# Redesigning a minibinder for UPF0125 protein DD979_07545

Target sequence: MTPVLVEVAYALAEKQRIYLLEVEPGTTAREAAMRAPIQGDFPHVDVAGSDLGVFGKAVRDDHILREGDRVEIYRALIADPKQVRKQRAAAGKPKKRVKRSR

Starting binder, 76 residues: SNYSKYPLKVTFEGKTYYVTDIEEAEKLLKKWLASDDRKERRRIAREAGFPDEVVVLFYLIMLALGIGNIPPKELQ

Backbone model:
């Protein structure tokens, strides 16, 4: 069984890493992301809960990797400070929770 | 914390790469993302003065910070 060479990339503004892995044919994007030794460099990252992409396009967890694919682990979109000020201002109806029983 | 004057800064293989203008990074990434071919992506990155690895790291940083007018990641 010939191994498949893939990369896994993760980045924060202050620290970035790309890991080279040899995986079995049929390995999924999620499996590769979970196998990369990311916790050693980023102790608090939630890889299992992160969205994944390949070549800048989101992929499902079960996306089968090909030779030379680079899995991108995305941090949540809400990390931008400007994001906070208007997290899609329309994101929710926070006040739907009515507590007026008195 | 304060971000620096260089919103995108990456060190790769001992060399530091900067982008100071988000519009410039956005233009690069839109062209880079539109390509479906690894060789073409490497060529686009090189024309801009960056290794392909640096371009993907710029992209990931921009997504993490929610900056730039690049497409949101969507399931295809």
């Amino acid at each position: 069984m010939t191994p498949v060479l893939v990369e896994v990339a993760y980045a924060l503004a202050e620290k970035q890493r790309i890991y080279l892995l040899e995986v079995e044919p049929g390995t999924t994007a999620r499996e590769a992301a979970m196998r990369a030794p990311i916790q050693g460099d980023f102790p608090h990252v939630d890889v299992a809960g992160s969205d994944l992409g390949v070549f800048g396009k989101a992929v499902r967890d079960d996306h089968i990797l090909r030779e030379g694919d680079r899995v991108e682990i995305y941090r949540a979109l809400i990390a931008d400070p400007k994001q906070v000020r208007k997290q899609r201002a329309a994101a929710g109806k926070p006040k739907k929770r009515v507590k007026r029983s008195r | 914390s304060n971000y620096s004057k260089y919103p995108l800064k990456v060190t790769f293989e001992g060399k530091t790469y900067y982008v100071t203008d988000i519009e410039e990074a956005e233009k690069l990434l839109k062209k880079w993302l539109a390509s479906d071919d690894r060789k073409e992506r490497r060529r686009i990155a090189r024309e801009a003065g960056f290794p392909d690895e640096v371009v993907v790291l710029f992209y990931l940083i921009m997504l993490a910070l929610g900056i730039g007018n690049i497409p949101p990641k969507e399931l295809q």

The site on the target, UPF0125 protein DD979_07545, spans strands bearing Ala9, Ala11, Gln16, Ile18 and Arg70, and loops bearing Phe55 to Ala58, Tyr74 and Arg75. The binder lays its third helix across the strands, while its other helices and its tail meet the loops. All structures and binding effects here are computed estimates, untested by experiment.

Each variant is compared with the template, the best design so far. Replacements are always in the binder.

## 1. Positions 33 and 61

Do valine in place of Leu33 and phenylalanine in place of Ile61 reduce affinity for the target?

Yes, predicted affinity falls, so the template stays. The shorter valine in the first helix only grazes target Gly56, while Phe61 in the third keeps target Ala13 but loses Gln16. The binder shifts, and either replacement could be responsible.

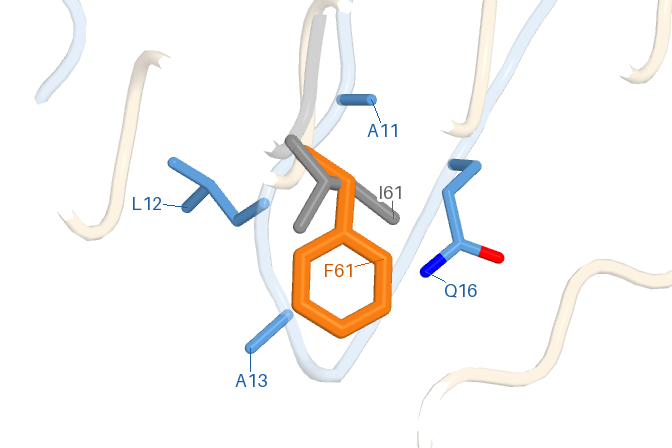
Phenylalanine (orange) in place of Ile61 (gray), with target Ala11, Leu12, Ala13 and Gln16 in blue. Here and below, any dashes link polar atoms that lie close in one sampled model; the text counts only contacts that most of the models share.

## 2. Position 59

Is the variant with phenylalanine in place of Tyr59 going to bind worse?

No, it is predicted to bind better and becomes the template. This third-helix ring still rests on target Gly56 and now also meets Tyr74, and binder Lys73 gains a backbone hydrogen bond to target Gly56. Shedding the hydroxyl may let the ring settle more snugly.

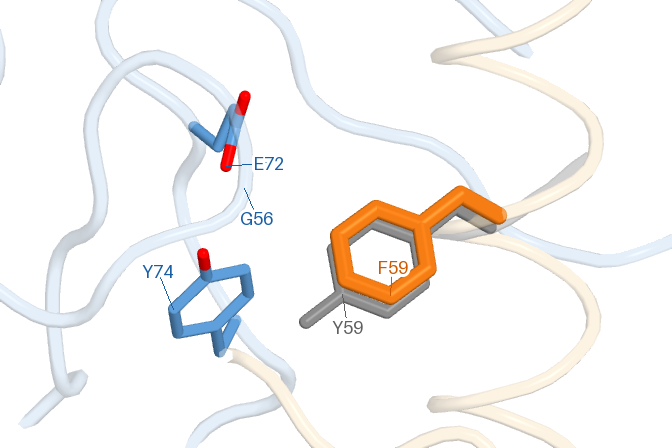
Phenylalanine in place of Tyr59, with target Gly56, Glu72 and Tyr74.

## 3. Positions 11, 57, 64 and 73

Is binding worse or better with leucine in place of Thr11, serine in place of Leu57, tyrosine in place of Ala64 and glutamine in place of Lys73?

Far worse, by prediction, and none is kept. In the third helix, the small, polar Ser57 gives up leucine's packing against target Gln16 and Ile18. The binder moves, and its tail loses backbone hydrogen bonds to target Gly56 and Ala58. The four effects cannot be separated.

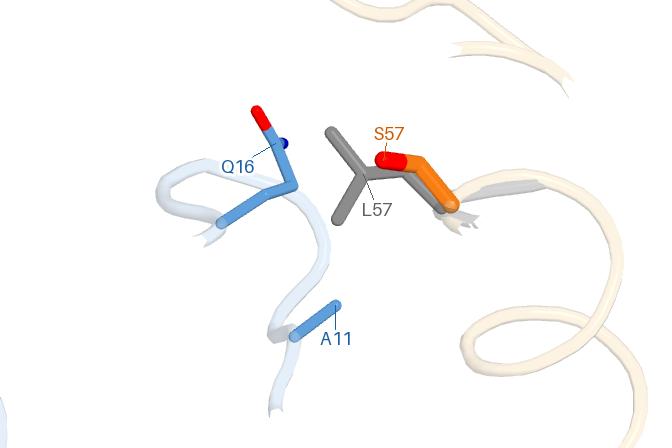
Serine in place of Leu57, overlaid in the new pose, with target Ala11 and Gln16.

## 4. Position 59

If I introduce leucine in place of Phe59, does binding go down?

Yes, modelled binding drops, so Phe59 stays. Leucine only brushes target Gly56 and Glu72 and loses Tyr74, and the pose shifts. A flat ring probably fills this space better than a branched chain.

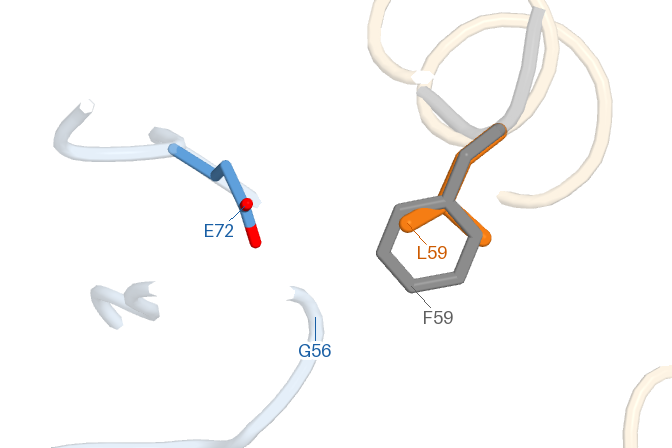
Leucine in place of Phe59, overlaid in the new pose, with target Gly56 and Glu72.

## 5. Position 10

Could you say whether the binder attaches better with tyrosine in place of Val10?

No, it is predicted to attach far less well, and valine stays. Both side chains lie against target Gln16 from the binder's first strand, so the contacts do not explain the loss.

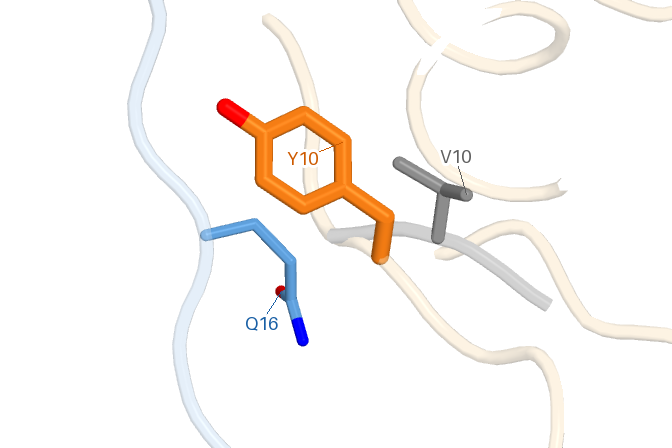
Tyrosine in place of Val10, with target Gln16.

## 6. Positions 56 and 72

Is the variant with threonine in place of Val56 and valine in place of Pro72 a stronger binder than the template?

Yes, it is computed to be stronger, and both carry forward. In the third helix, threonine keeps valine's branched shape and adds a hydrogen bond to target Arg70. In the tail, Val72 retains target Tyr74 and also reaches Ala58. Either or both may help.

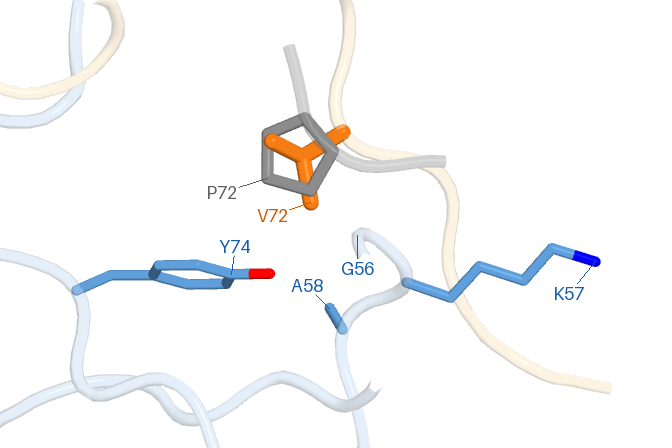
Valine in place of Pro72, with target Gly56, Lys57, Ala58 and Tyr74.

## 7. Position 21

Does asparagine in place of Asp21 reduce affinity?

No, predicted affinity stays about level, and the template is retained. This loop position makes no steady contact with the target, with or without its charge.

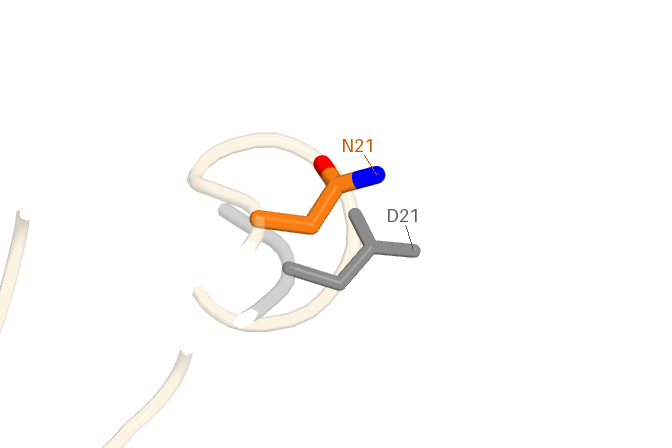
Asparagine in place of Asp21, with no target residue nearby.

## 8. Positions 52 and 56

Is the variant with tyrosine in place of Asp52 and isoleucine in place of Thr56 going to bind worse?

Yes, far worse in the prediction, and it is discarded. In the template, these residues hold target Arg70 through a salt bridge and a hydrogen bond. Removing the charge and threonine's hydroxyl plausibly breaks that hold, though the variant has no reliable pose to inspect.

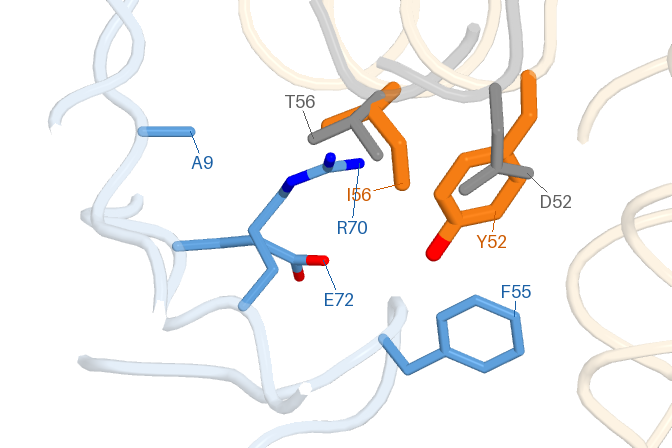
Tyrosine in place of Asp52 and isoleucine in place of Thr56, with target Ala9, Phe55, Arg70 and Glu72.

## 9. Positions 53 and 60

Is binding worse or better with valine in place of Glu53 and tryptophan in place of Leu60?

Predicted binding is much worse, so neither is kept. In the template's third helix, Glu53 lies on target Ile18 and Arg70, while Leu60 nestles among target Ala9, Tyr10, Ala11, Glu72 and Tyr74. Tryptophan may be too large there, but the new pose is uncertain and valine may contribute.

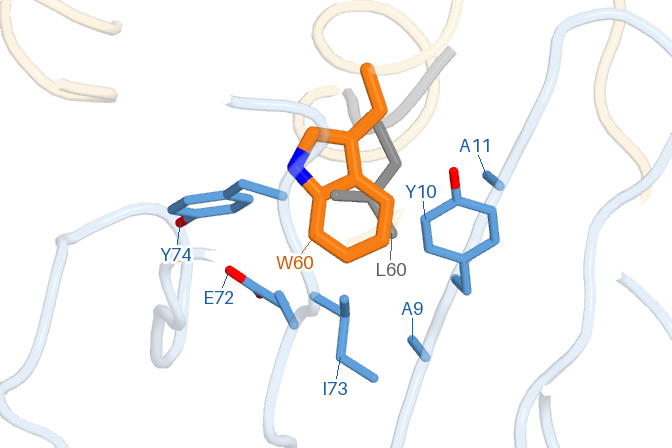
Tryptophan in place of Leu60, with target Ala9 to Ala11 and Glu72 to Tyr74.

## 10. Positions 9, 61, 63 and 64

If I introduce arginine in place of Lys9, tryptophan in place of Ile61, glutamine in place of Leu63 and glycine in place of Ala64, does binding go down?

Yes, computed binding drops sharply, and the template stands. The binder shifts: its Arg9 gains a backbone hydrogen bond to target Gln16, but its Trp61 loses that residue, and its Gly64 scarcely reaches target Arg75. Glycine may also loosen the helix, though no single cause is isolated.

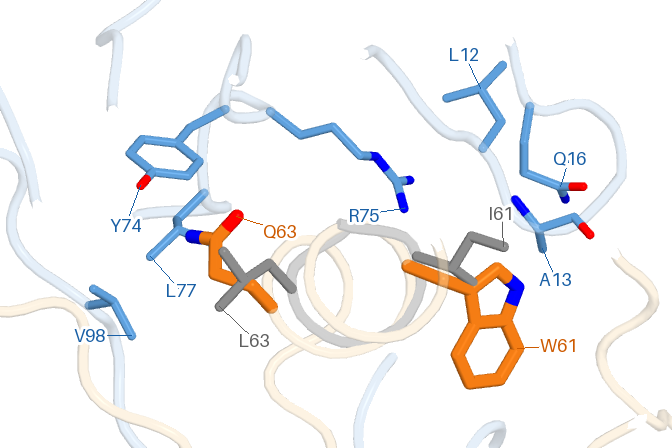
Tryptophan in place of Ile61 and glutamine in place of Leu63, overlaid in the new pose, with target residues including Ala13, Gln16 and Tyr74.

## 11. Positions 9, 38, 52 and 59

Could you say whether the binder attaches better with arginine in place of Lys9, glycine in place of Arg38, alanine in place of Asp52 and serine in place of Phe59?

No, it is expected to attach far less well, and all four are dropped. No dependable pose emerges. The variant removes side chains that formed salt bridges to target Asp69 and Arg70, plus the ring against Gly56 and Tyr74, so several losses may add up.

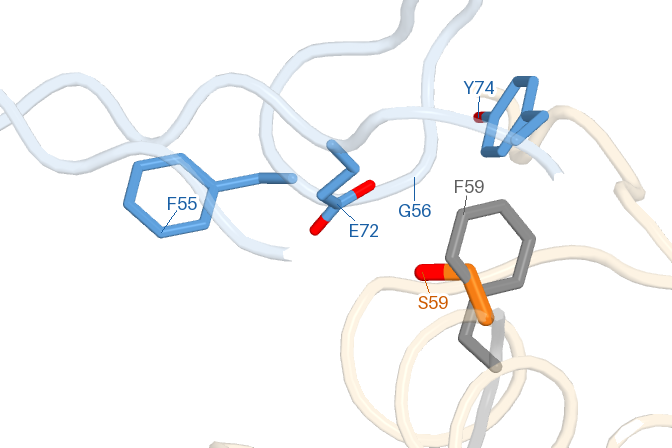
Serine in place of Phe59, with target Phe55, Gly56, Glu72 and Tyr74.

## 12. Positions 38, 48, 65 and 74

Is the binder stronger than the template with glutamine in place of Arg38, tyrosine in place of Ala48, aspartate in place of Leu65 and glycine in place of Glu74?

Yes, it is predicted to be stronger, and all four enter the template. In the third helix, Asp65 trades packing on target Ala13 for a salt bridge with Arg75. In the second, Gln38 gives up the bridge to target Asp69 but hydrogen-bonds to the backbone of Gly68. Binder Tyr48 and Gly74 make little or no contact. The new charge pair is a plausible contributor, untested alone.

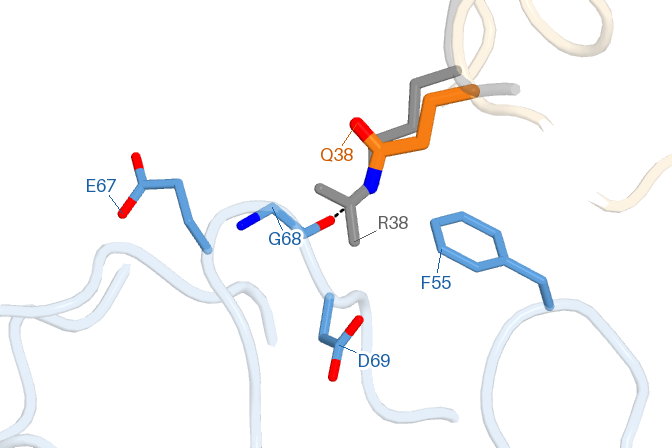
Glutamine in place of Arg38, with target Phe55, Glu67, Gly68 and Asp69.

## 13. Position 42

Does glutamate in place of Arg42 reduce affinity?

No, modelled affinity is essentially unchanged, and arginine stays. Neither side chain steadily touches the target from the second helix, which may be why reversing the charge matters little.

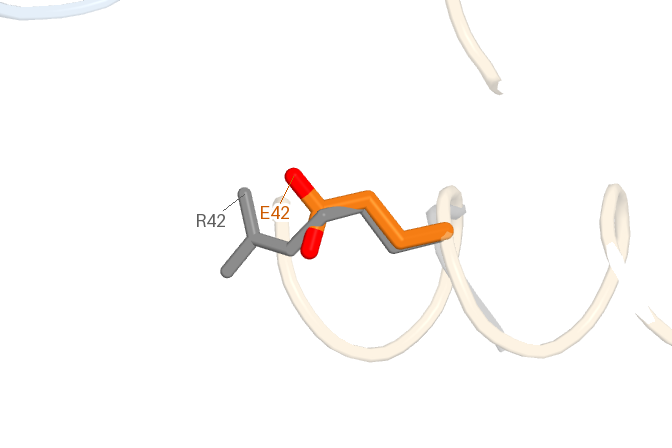
Glutamate in place of Arg42, with no target residue nearby.

## 14. Position 75

Is the variant with methionine in place of Leu75 going to bind worse?

No, it is predicted to bind about equally, so leucine stays. This tail residue keeps target Tyr74 and exchanges Asp51 for Ala58, suggesting that either hydrophobic chain serves.

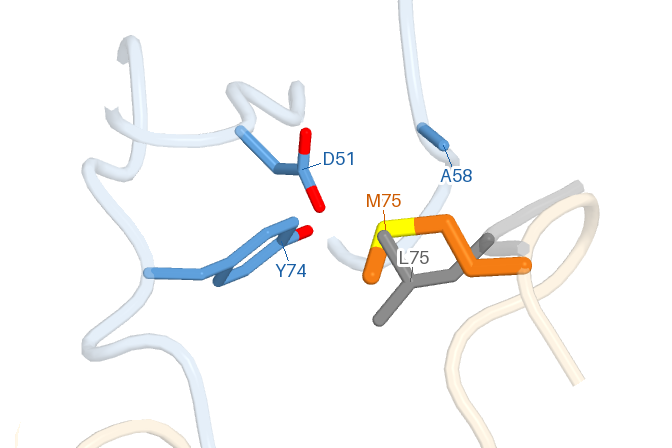
Methionine in place of Leu75, overlaid in the new pose, with target Asp51, Ala58 and Tyr74.

## 15. Position 73

Is binding worse or better with glutamate in place of Lys73?

Neither; computed binding is about the same, and lysine stays. Both residues rest against target Lys57 and hydrogen-bond to Gly56 and Ala58. Those bonds join backbone to backbone, which probably makes side-chain charge secondary.

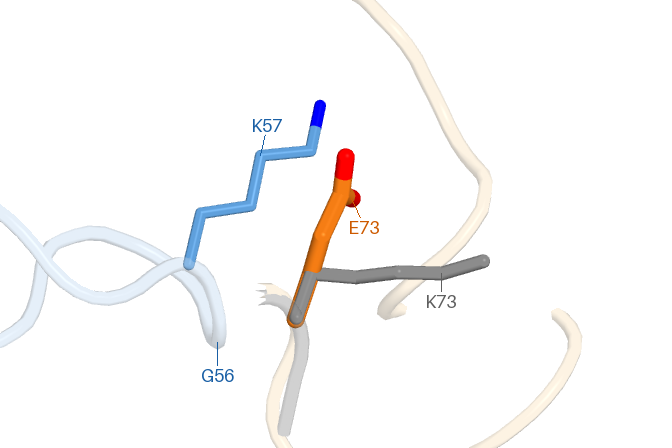
Glutamate in place of Lys73, with target Gly56 and Lys57.

## 16. Position 73

If I introduce glutamine in place of Lys73, does binding go down?

No, predicted binding holds steady, and the template is unchanged. The same backbone bonds persist. This suggests that glutamine alone does not explain variant 3, although the template differed there.

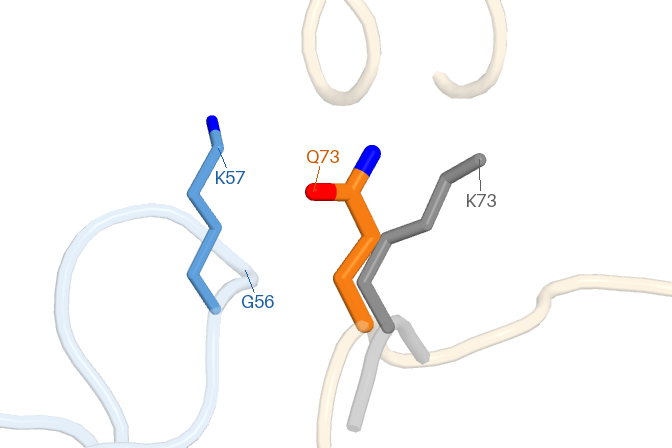
Glutamine in place of Lys73, overlaid in the new pose, with target Gly56 and Lys57.

## 17. Positions 27 and 46

Could you say whether the binder attaches better with glutamate in place of both Lys27 and Arg46?

No, it is expected to attach about as before, and neither is adopted. These positions in the first and second helices have no steady target contact with either charge.

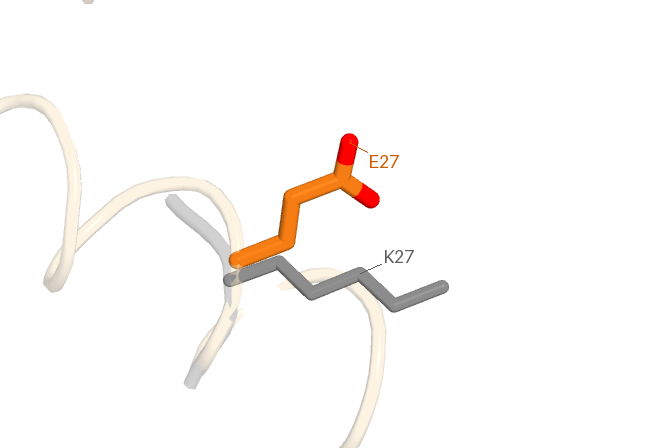
Glutamate in place of Lys27, with no target residue nearby.

## 18. Positions 60 and 65

Is the variant with phenylalanine in place of Leu60 and leucine in place of Asp65 a stronger binder than the template?

No, it is predicted to be far weaker, with no trustworthy pose, and is set aside. Leucine cannot form the salt bridge to target Arg75, yet earlier templates docked with Leu65. Suspicion therefore leans toward Phe60 crowding the target strands around Ala9 and Ala11, though it is not tested alone.

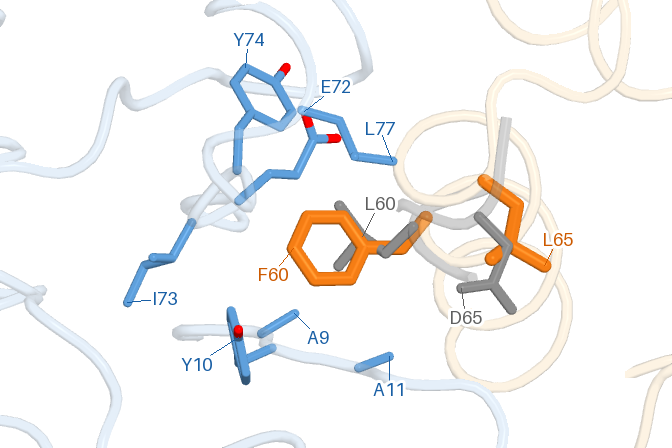
Phenylalanine in place of Leu60 and leucine in place of Asp65, overlaid in the earlier pose, with target residues including Ala9, Ala11 and Tyr74.

## 19. Position 53

Does tryptophan in place of Glu53 reduce affinity?

Yes, predicted affinity falls, so glutamate stays. Tryptophan removes a like charge near target Glu7 and keeps Ile18, but loses Arg70, and binder Ile61 parts from target Ala11 and Leu12. The lost packing may outweigh any relief from repulsion.

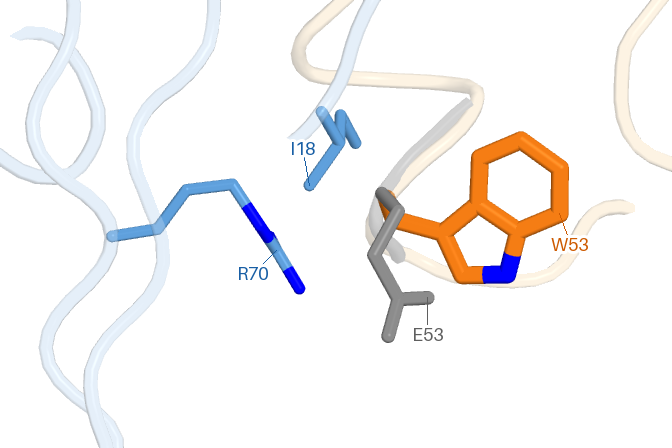
Tryptophan in place of Glu53, overlaid in the new pose, with target Ile18 and Arg70.

## The design and its interface

The best design is variant 12, which inherits the replacements of variants 2 and 6. It has a confidently modelled interface and is predicted to bind far better than the starting binder.

Its sequence: SNYSKYPLKVTFEGKTYYVTDIEEAEKLLKKWLASDDQKERRRIAREYGFPDEVVTLFFLIMLADGIGNIPVKGLQ

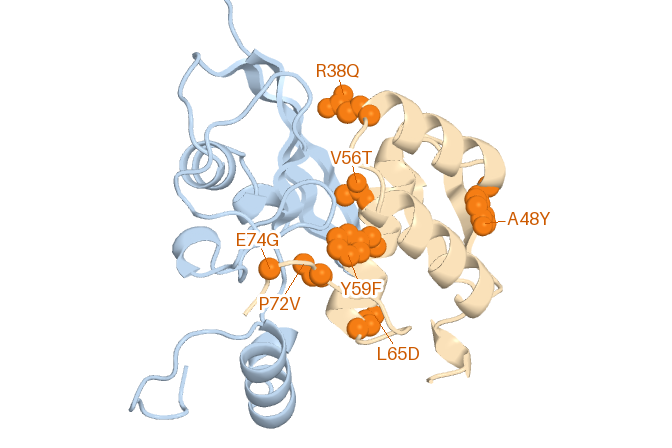
The whole complex, with the target pale blue, the binder pale orange and side chains that differ from the start as orange spheres.

What does this target want from a binder?

The predictions favor a helix with a closely fitted hydrophobic face: binder Leu57 against target Ile18, binder Leu60 against target Ala9 to Ala11, and binder Ile61 against target Ala11 to Ala13. At binder position 59, facing target Gly56 and Tyr74, phenylalanine is preferred to both tyrosine and leucine.

Around that face, the favored design offers polar partners to two target arginines: binder Asp52 and Thr56 for Arg70, and binder Asp65 for Arg75. Evidence for these, as for positions 57, 60 and 61, comes from combined replacements. The tail pairs with the target's backbone through position 73, where lysine, glutamate and glutamine serve about equally.

The predictions argue against tyrosine at binder position 10 and tryptophan at 53 and, less directly, against large rings at 60 or 61 and stripping target Arg70 of its partners. Charge changes away from the interface bring no predicted gain.